Student: The target is a HIT domain-containing protein from Chloroflexota: MISGKVEANFVYQSDEVVAFLSEEQPNPYKVVVAPRKHIETIYDLDDQLAACIFQATVHVARAIRRASNCPGLSLVQANGHAAQQRVRHFHLHLLPRFPHDTALGRVFLRWEGCPAERSELERLAADLHAQLSHQSHSC

The starting nanobody, numbered sequentially, is: DVQLQESGGGLVQAGGSLRLSCAASGSIGDFFLTGWWRQAPGKEREFVARISDFGTTRLADSVKGRFTISIDSAENTLALQMNRLKPEDTAVYYCFAVGPYEYWGQGTQVTVSS

Tutor: All structures and binding outcomes here are computed predictions, with nothing measured in the lab.

Student: Is the Phe54Tyr variant, mutated in CDR2, going to bind the target worse?

Tutor: No, it is predicted to bind better and becomes the current lead. Phe54 rests against the target's Glu24, Arg86, His93, Val107 and Trp111. Tyrosine trades Arg86 and His93 for Glu112 and hydrogen-bonds to the backbone of Val107. The benefit probably comes from adding a polar anchor while keeping the ring.

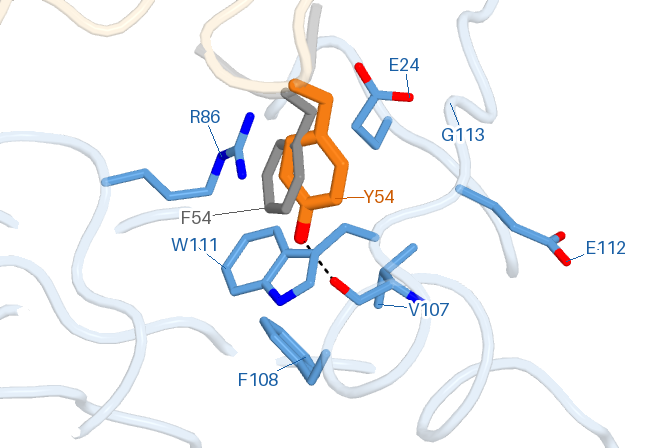
Phe54Tyr near target Glu24, Val107, Trp111 and Glu112, with the old side chain gray, the new one orange and target residues blue. Only one of the repeated predictions is pictured each time, with dashes for its possible hydrogen bonds; only those that persist from model to model count as bonds in the text.

Student: With Tyr101Gln in CDR3, would the binder hold on more firmly?

Tutor: No, less firmly, the model predicts, so the lead stands. Tyr101 lies against the target's Arg36, whereas glutamine finds no lasting partner. The neighbouring binder residue Pro100 also loses its backbone hydrogen bond to that arginine.

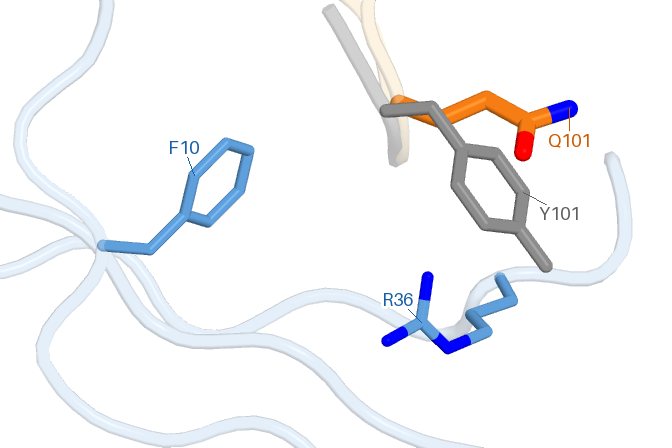
Tyr101Gln beside target Phe10 and Arg36.

Student: What does Gly29Asp, in CDR1, do to complex formation?

Tutor: It is predicted to leave it about unchanged, and we keep glycine. Either residue makes a backbone-to-backbone hydrogen bond with the target's Arg88, which needs no particular side chain.

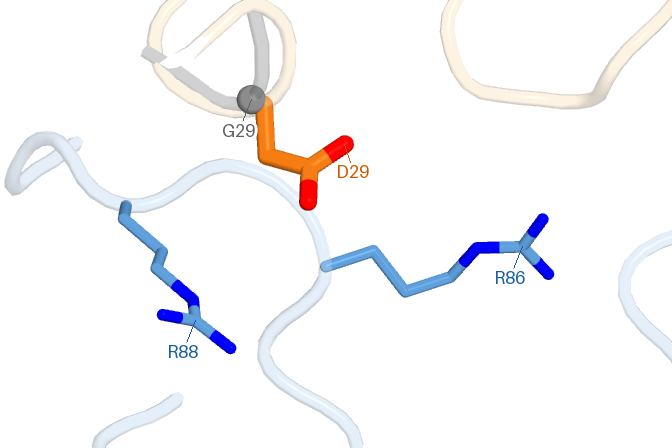
Gly29Asp near target Arg86 and Arg88.

Student: Suppose CDR2 carries Ser52Tyr. Is this a poorer binder?

Tutor: Yes, a far poorer one by prediction, so serine stays. Both residues touch the target's Glu23 and hydrogen-bond to its Glu24, and tyrosine also presses against Glu24. However, binder Asp53 loses target Val87, and binder Tyr54 loses Glu24. The bulky ring may be displacing its neighbours.

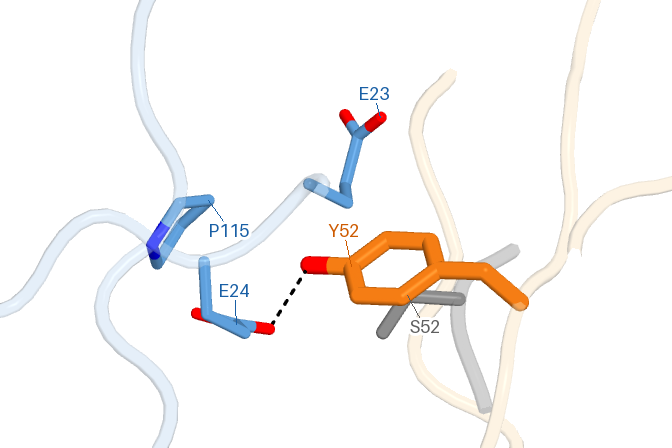
Ser52Tyr with target Glu23, Glu24 and Pro115.

Student: Is the Phe32Tyr variant, in CDR1, going to bind worse?

Tutor: Yes, predicted binding is worse, and the lead is unchanged. Phe32 nestles among the target's Phe20, Val32, Val87, His89 and His91. Tyrosine loses Val32 and His89, and the bond from binder Gly29 to target Arg88 goes too. This largely nonpolar pocket seems to accommodate a hydroxyl poorly.

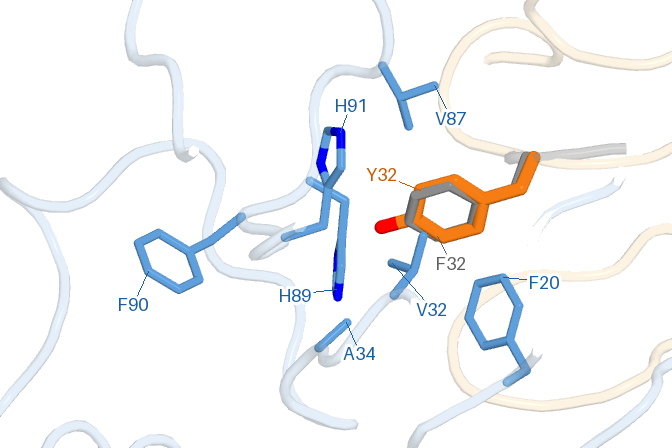
Phe32Tyr among target Phe20, Val32, Val87, His89 and His91.

Student: Would Arg50Lys, in CDR2, give a firmer hold?

Tutor: Yes, the predicted hold is firmer, and this becomes the current lead, carrying Tyr54 with it. Like arginine, lysine forms salt bridges with the target's Glu7 and Glu23 while sitting near its positively charged Arg118. Elsewhere, binder Trp37 loses touch with Arg118. The smaller charged group may fit more easily, but the contacts don't explain the gain.

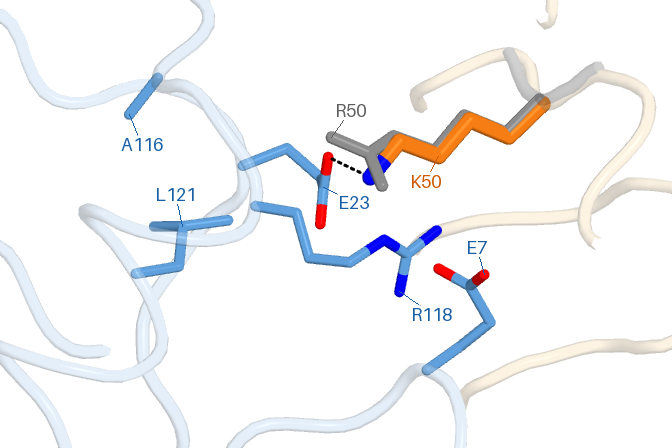
Arg50Lys with target Glu7, Glu23 and Arg118.

Student: What is the forecast for complex formation with Gly99Ser in CDR3?

Tutor: It is predicted to be strongly disfavoured, so glycine remains. Gly99 only grazes the target's Phe10 and Phe20. Serine gains a backbone hydrogen bond with target His89, but the bonds from binder Gly29 to target Arg88 and binder Pro100 to target Arg36 disappear. Glycine may permit a loop shape that serine disturbs.

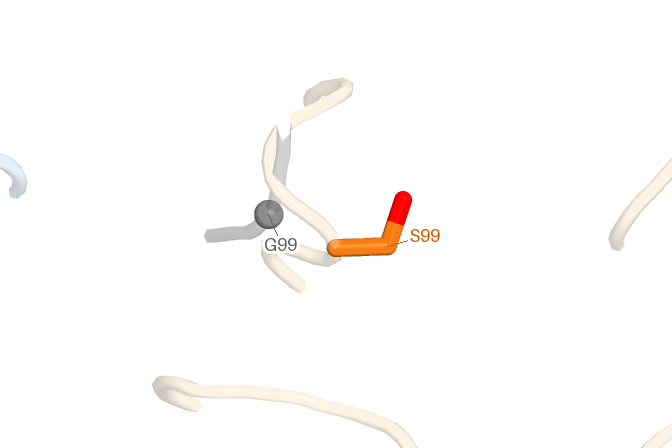
Gly99Ser, with no target residue close enough to be drawn.

Student: Suppose we have Tyr54Arg. Does the nanobody become a poorer binder?

Tutor: Yes, far poorer in the prediction, and tyrosine is retained. The model cannot place this variant reliably, so its contacts are unknown. Although the target's Glu24 and Glu112 are close, I infer that an aromatic ring against its Val107 and Trp111 matters more than a complementary charge.

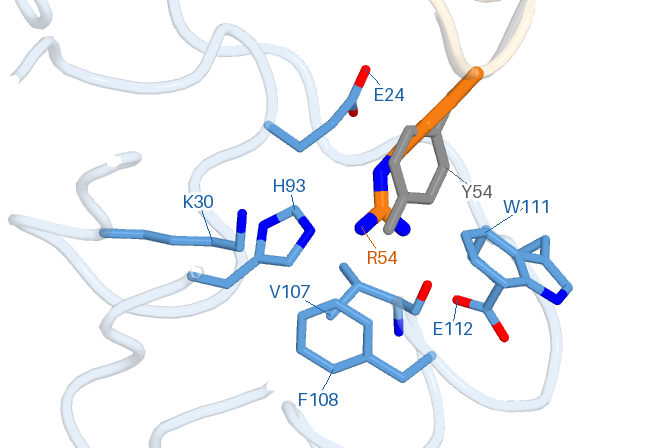
Tyr54Arg laid onto the lead's pose, near target Glu24, Val107, Trp111 and Glu112.

Student: Is the Gly29Thr variant going to bind worse?

Tutor: No, it is expected to bind about equally, and the lead stays. The backbone bond to target Arg88 survives, as it does with aspartate, again suggesting that the side chain matters little.

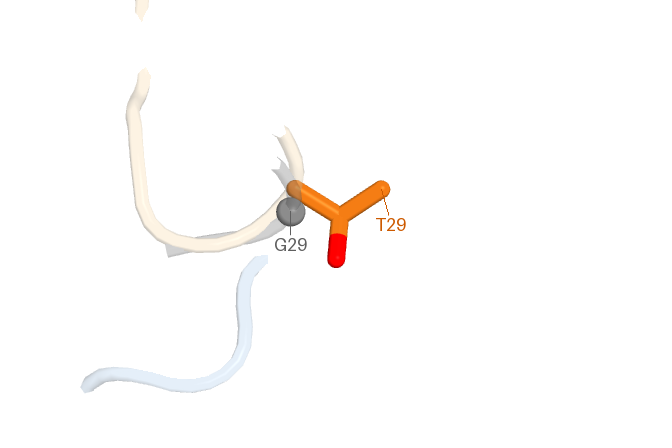
Gly29Thr, with no target residue near enough to show.

Student: With Phe32Leu, would the binder grip more firmly?

Tutor: No, the predicted grip is much weaker, so it is dropped. No dependable arrangement of the complex emerges. Leucine is hydrophobic, but presumably cannot fill the space between the target's Phe20, Val32 and His91 as a flat ring does.

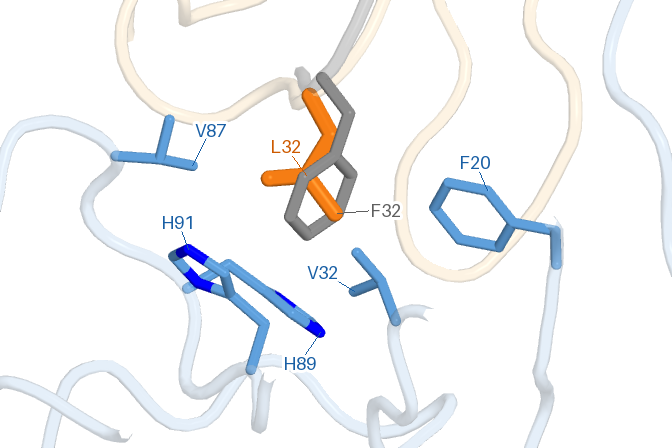
Phe32Leu amid target Phe20, Val32, Val87, His89 and His91.

Student: How does Phe96Gly, at the base of CDR3, affect complex formation?

Tutor: It is predicted to disfavour it, and we keep phenylalanine. The ring lies against the target's Glu7, while glycine merely brushes its Val6. Binder Trp37 and Glu102 also lose their hydrogen bonds to Glu7, so the ring may help hold that target loop in place.

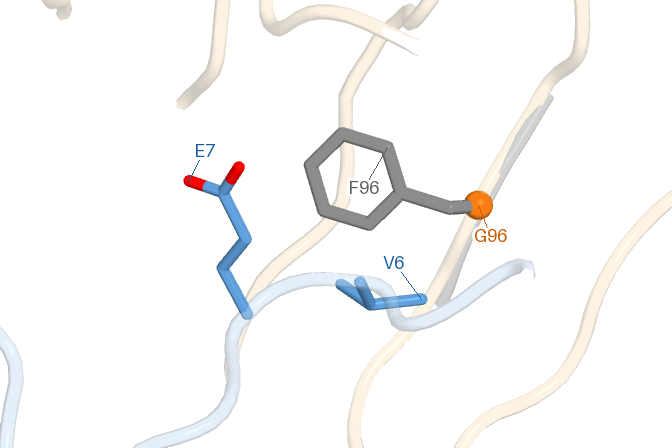
Phe96Gly beside target Val6 and Glu7.

Student: Suppose Phe32Met is present. Is the binder poorer?

Tutor: Yes, much poorer as modelled, and the lead holds. Methionine still reaches the target's Phe20, Val32, Val87 and His91, missing only His89. That small difference hardly explains so large a drop. Taken with tyrosine and leucine, it suggests that the pocket prefers phenylalanine's exact shape.

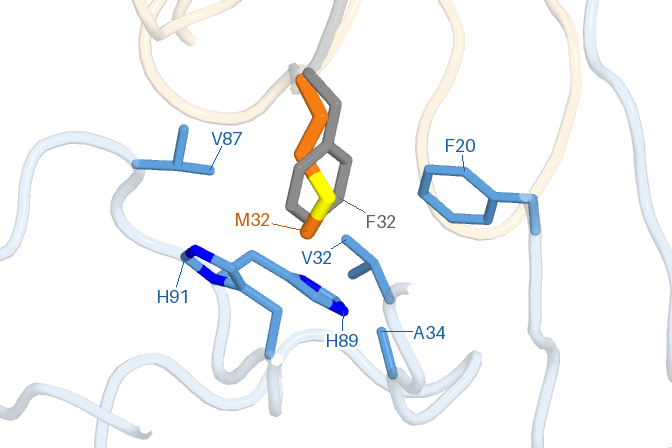
Phe32Met surrounded by target Phe20, Val32, Val87, His89 and His91.

Student: Is the Phe96Leu variant going to bind worse?

Tutor: Yes, far worse by prediction, so it is not adopted. Phenylalanine's contact with target Glu7 gives way to a complex the model cannot position with confidence. Since glycine costs less, lost bulk alone seems an insufficient reason, and leucine's branched shape may fit badly.

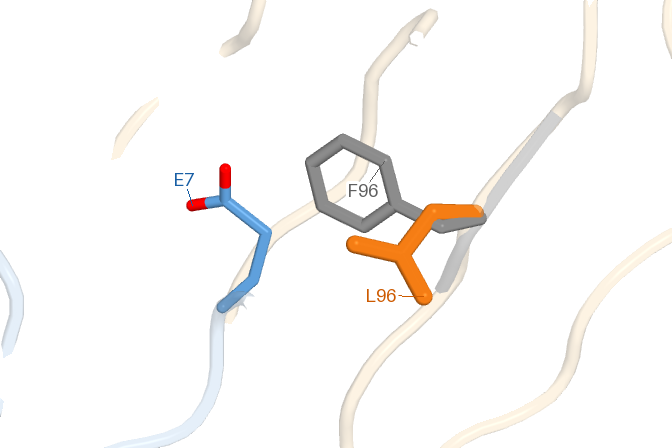
Phe96Leu overlaid on the lead's pose beside target Glu7.

Student: Would Lys50Asp make the hold firmer?

Tutor: No, it is predicted to be far less firm, and lysine stays. There is no trustworthy pose to inspect. The mutation puts a negative charge where lysine pairs with the target's Glu7 and Glu23, so repulsion is a likely cause.

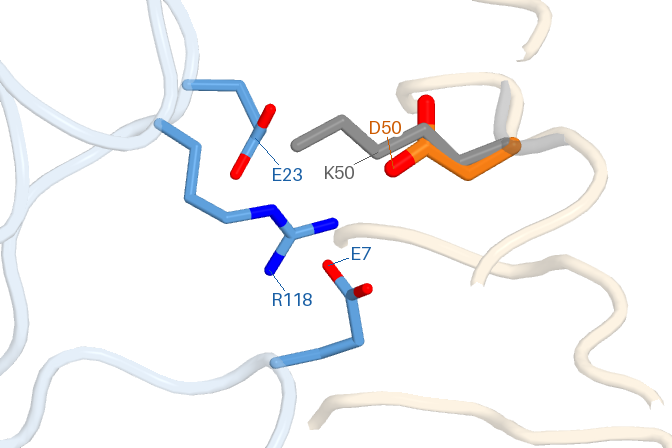
Lys50Asp superimposed on the lead's pose, with target Glu7, Glu23 and Arg118.

Student: What should we expect for complex formation with Glu102Leu in CDR3?

Tutor: It is predicted to be heavily disfavoured, leaving the lead in place. Glu102 hydrogen-bonds to the target's backbone from Lys5 through Ala8. Leucine's side chain cannot do that and only touches Glu7. A new salt bridge between binder Asp53 and target Arg86 apparently fails to compensate.

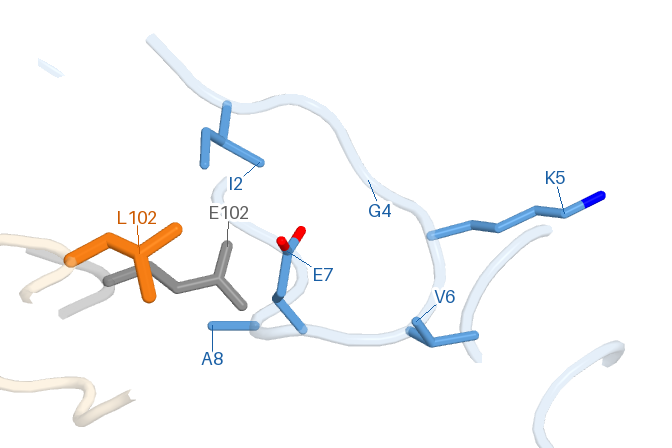
Glu102Leu alongside target Lys5, Val6, Glu7 and Ala8.

Student: Suppose position 101 carries Tyr101Glu. Is that a poorer binder?

Tutor: No, it is predicted to be about as good, and tyrosine is kept. Glutamate replaces the ring's contact with target Arg36 by a salt bridge. Binder Pro100 loses its hydrogen bond, just as with glutamine, so the difference between those variants is probably that glutamate still engages the arginine.

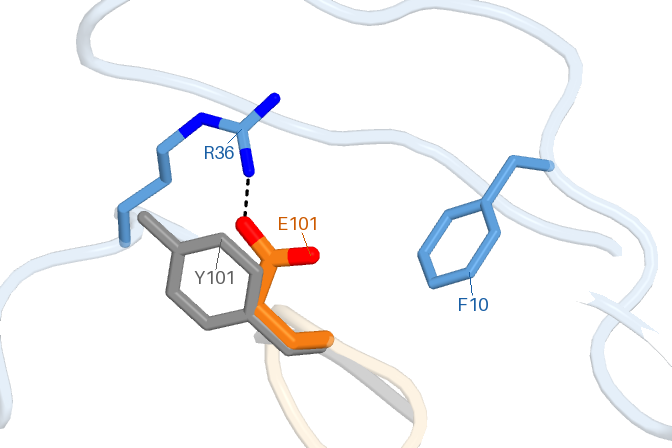
Tyr101Glu next to target Phe10 and Arg36.

Student: Which candidate is best overall?

Tutor: Arg50Lys/Phe54Tyr, which is predicted to bind far better than the starting nanobody, though confidence in its modelled interface is only moderate.

Its sequence is: DVQLQESGGGLVQAGGSLRLSCAASGSIGDFFLTGWWRQAPGKEREFVAKISDYGTTRLADSVKGRFTISIDSAENTLALQMNRLKPEDTAVYYCFAVGPYEYWGQGTQVTVSS

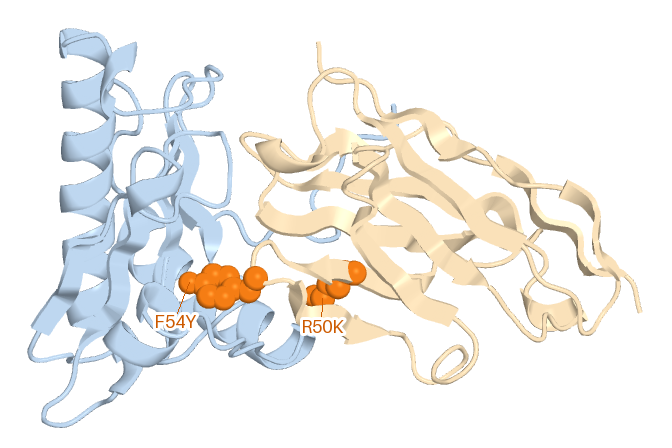
The final complex, with the target pale blue, the binder pale orange and the side chains of Arg50Lys/Phe54Tyr as orange spheres.

Student: What does this target want from a binder?

Tutor: The predictions favour phenylalanine at binder position 32, in the pocket around target Phe20 and His91, and at 96, against target Glu7. Position 54 does best with tyrosine, whose ring meets target Trp111 and which bonds to the Val107 backbone. Position 50 wants a positive charge between target Glu7 and Glu23, preferably lysine, and 102 wants glutamate to grip the target's backbone from Lys5 to Ala8.

Position 101 can engage target Arg36 with either tyrosine or glutamate, and 29 tolerates the substitutions tried. The predictions argue against bulk at 52, replacing glycine with serine at 99, a negative charge at 50, leucine at 102, and giving up the rings at 32, 54 or 96.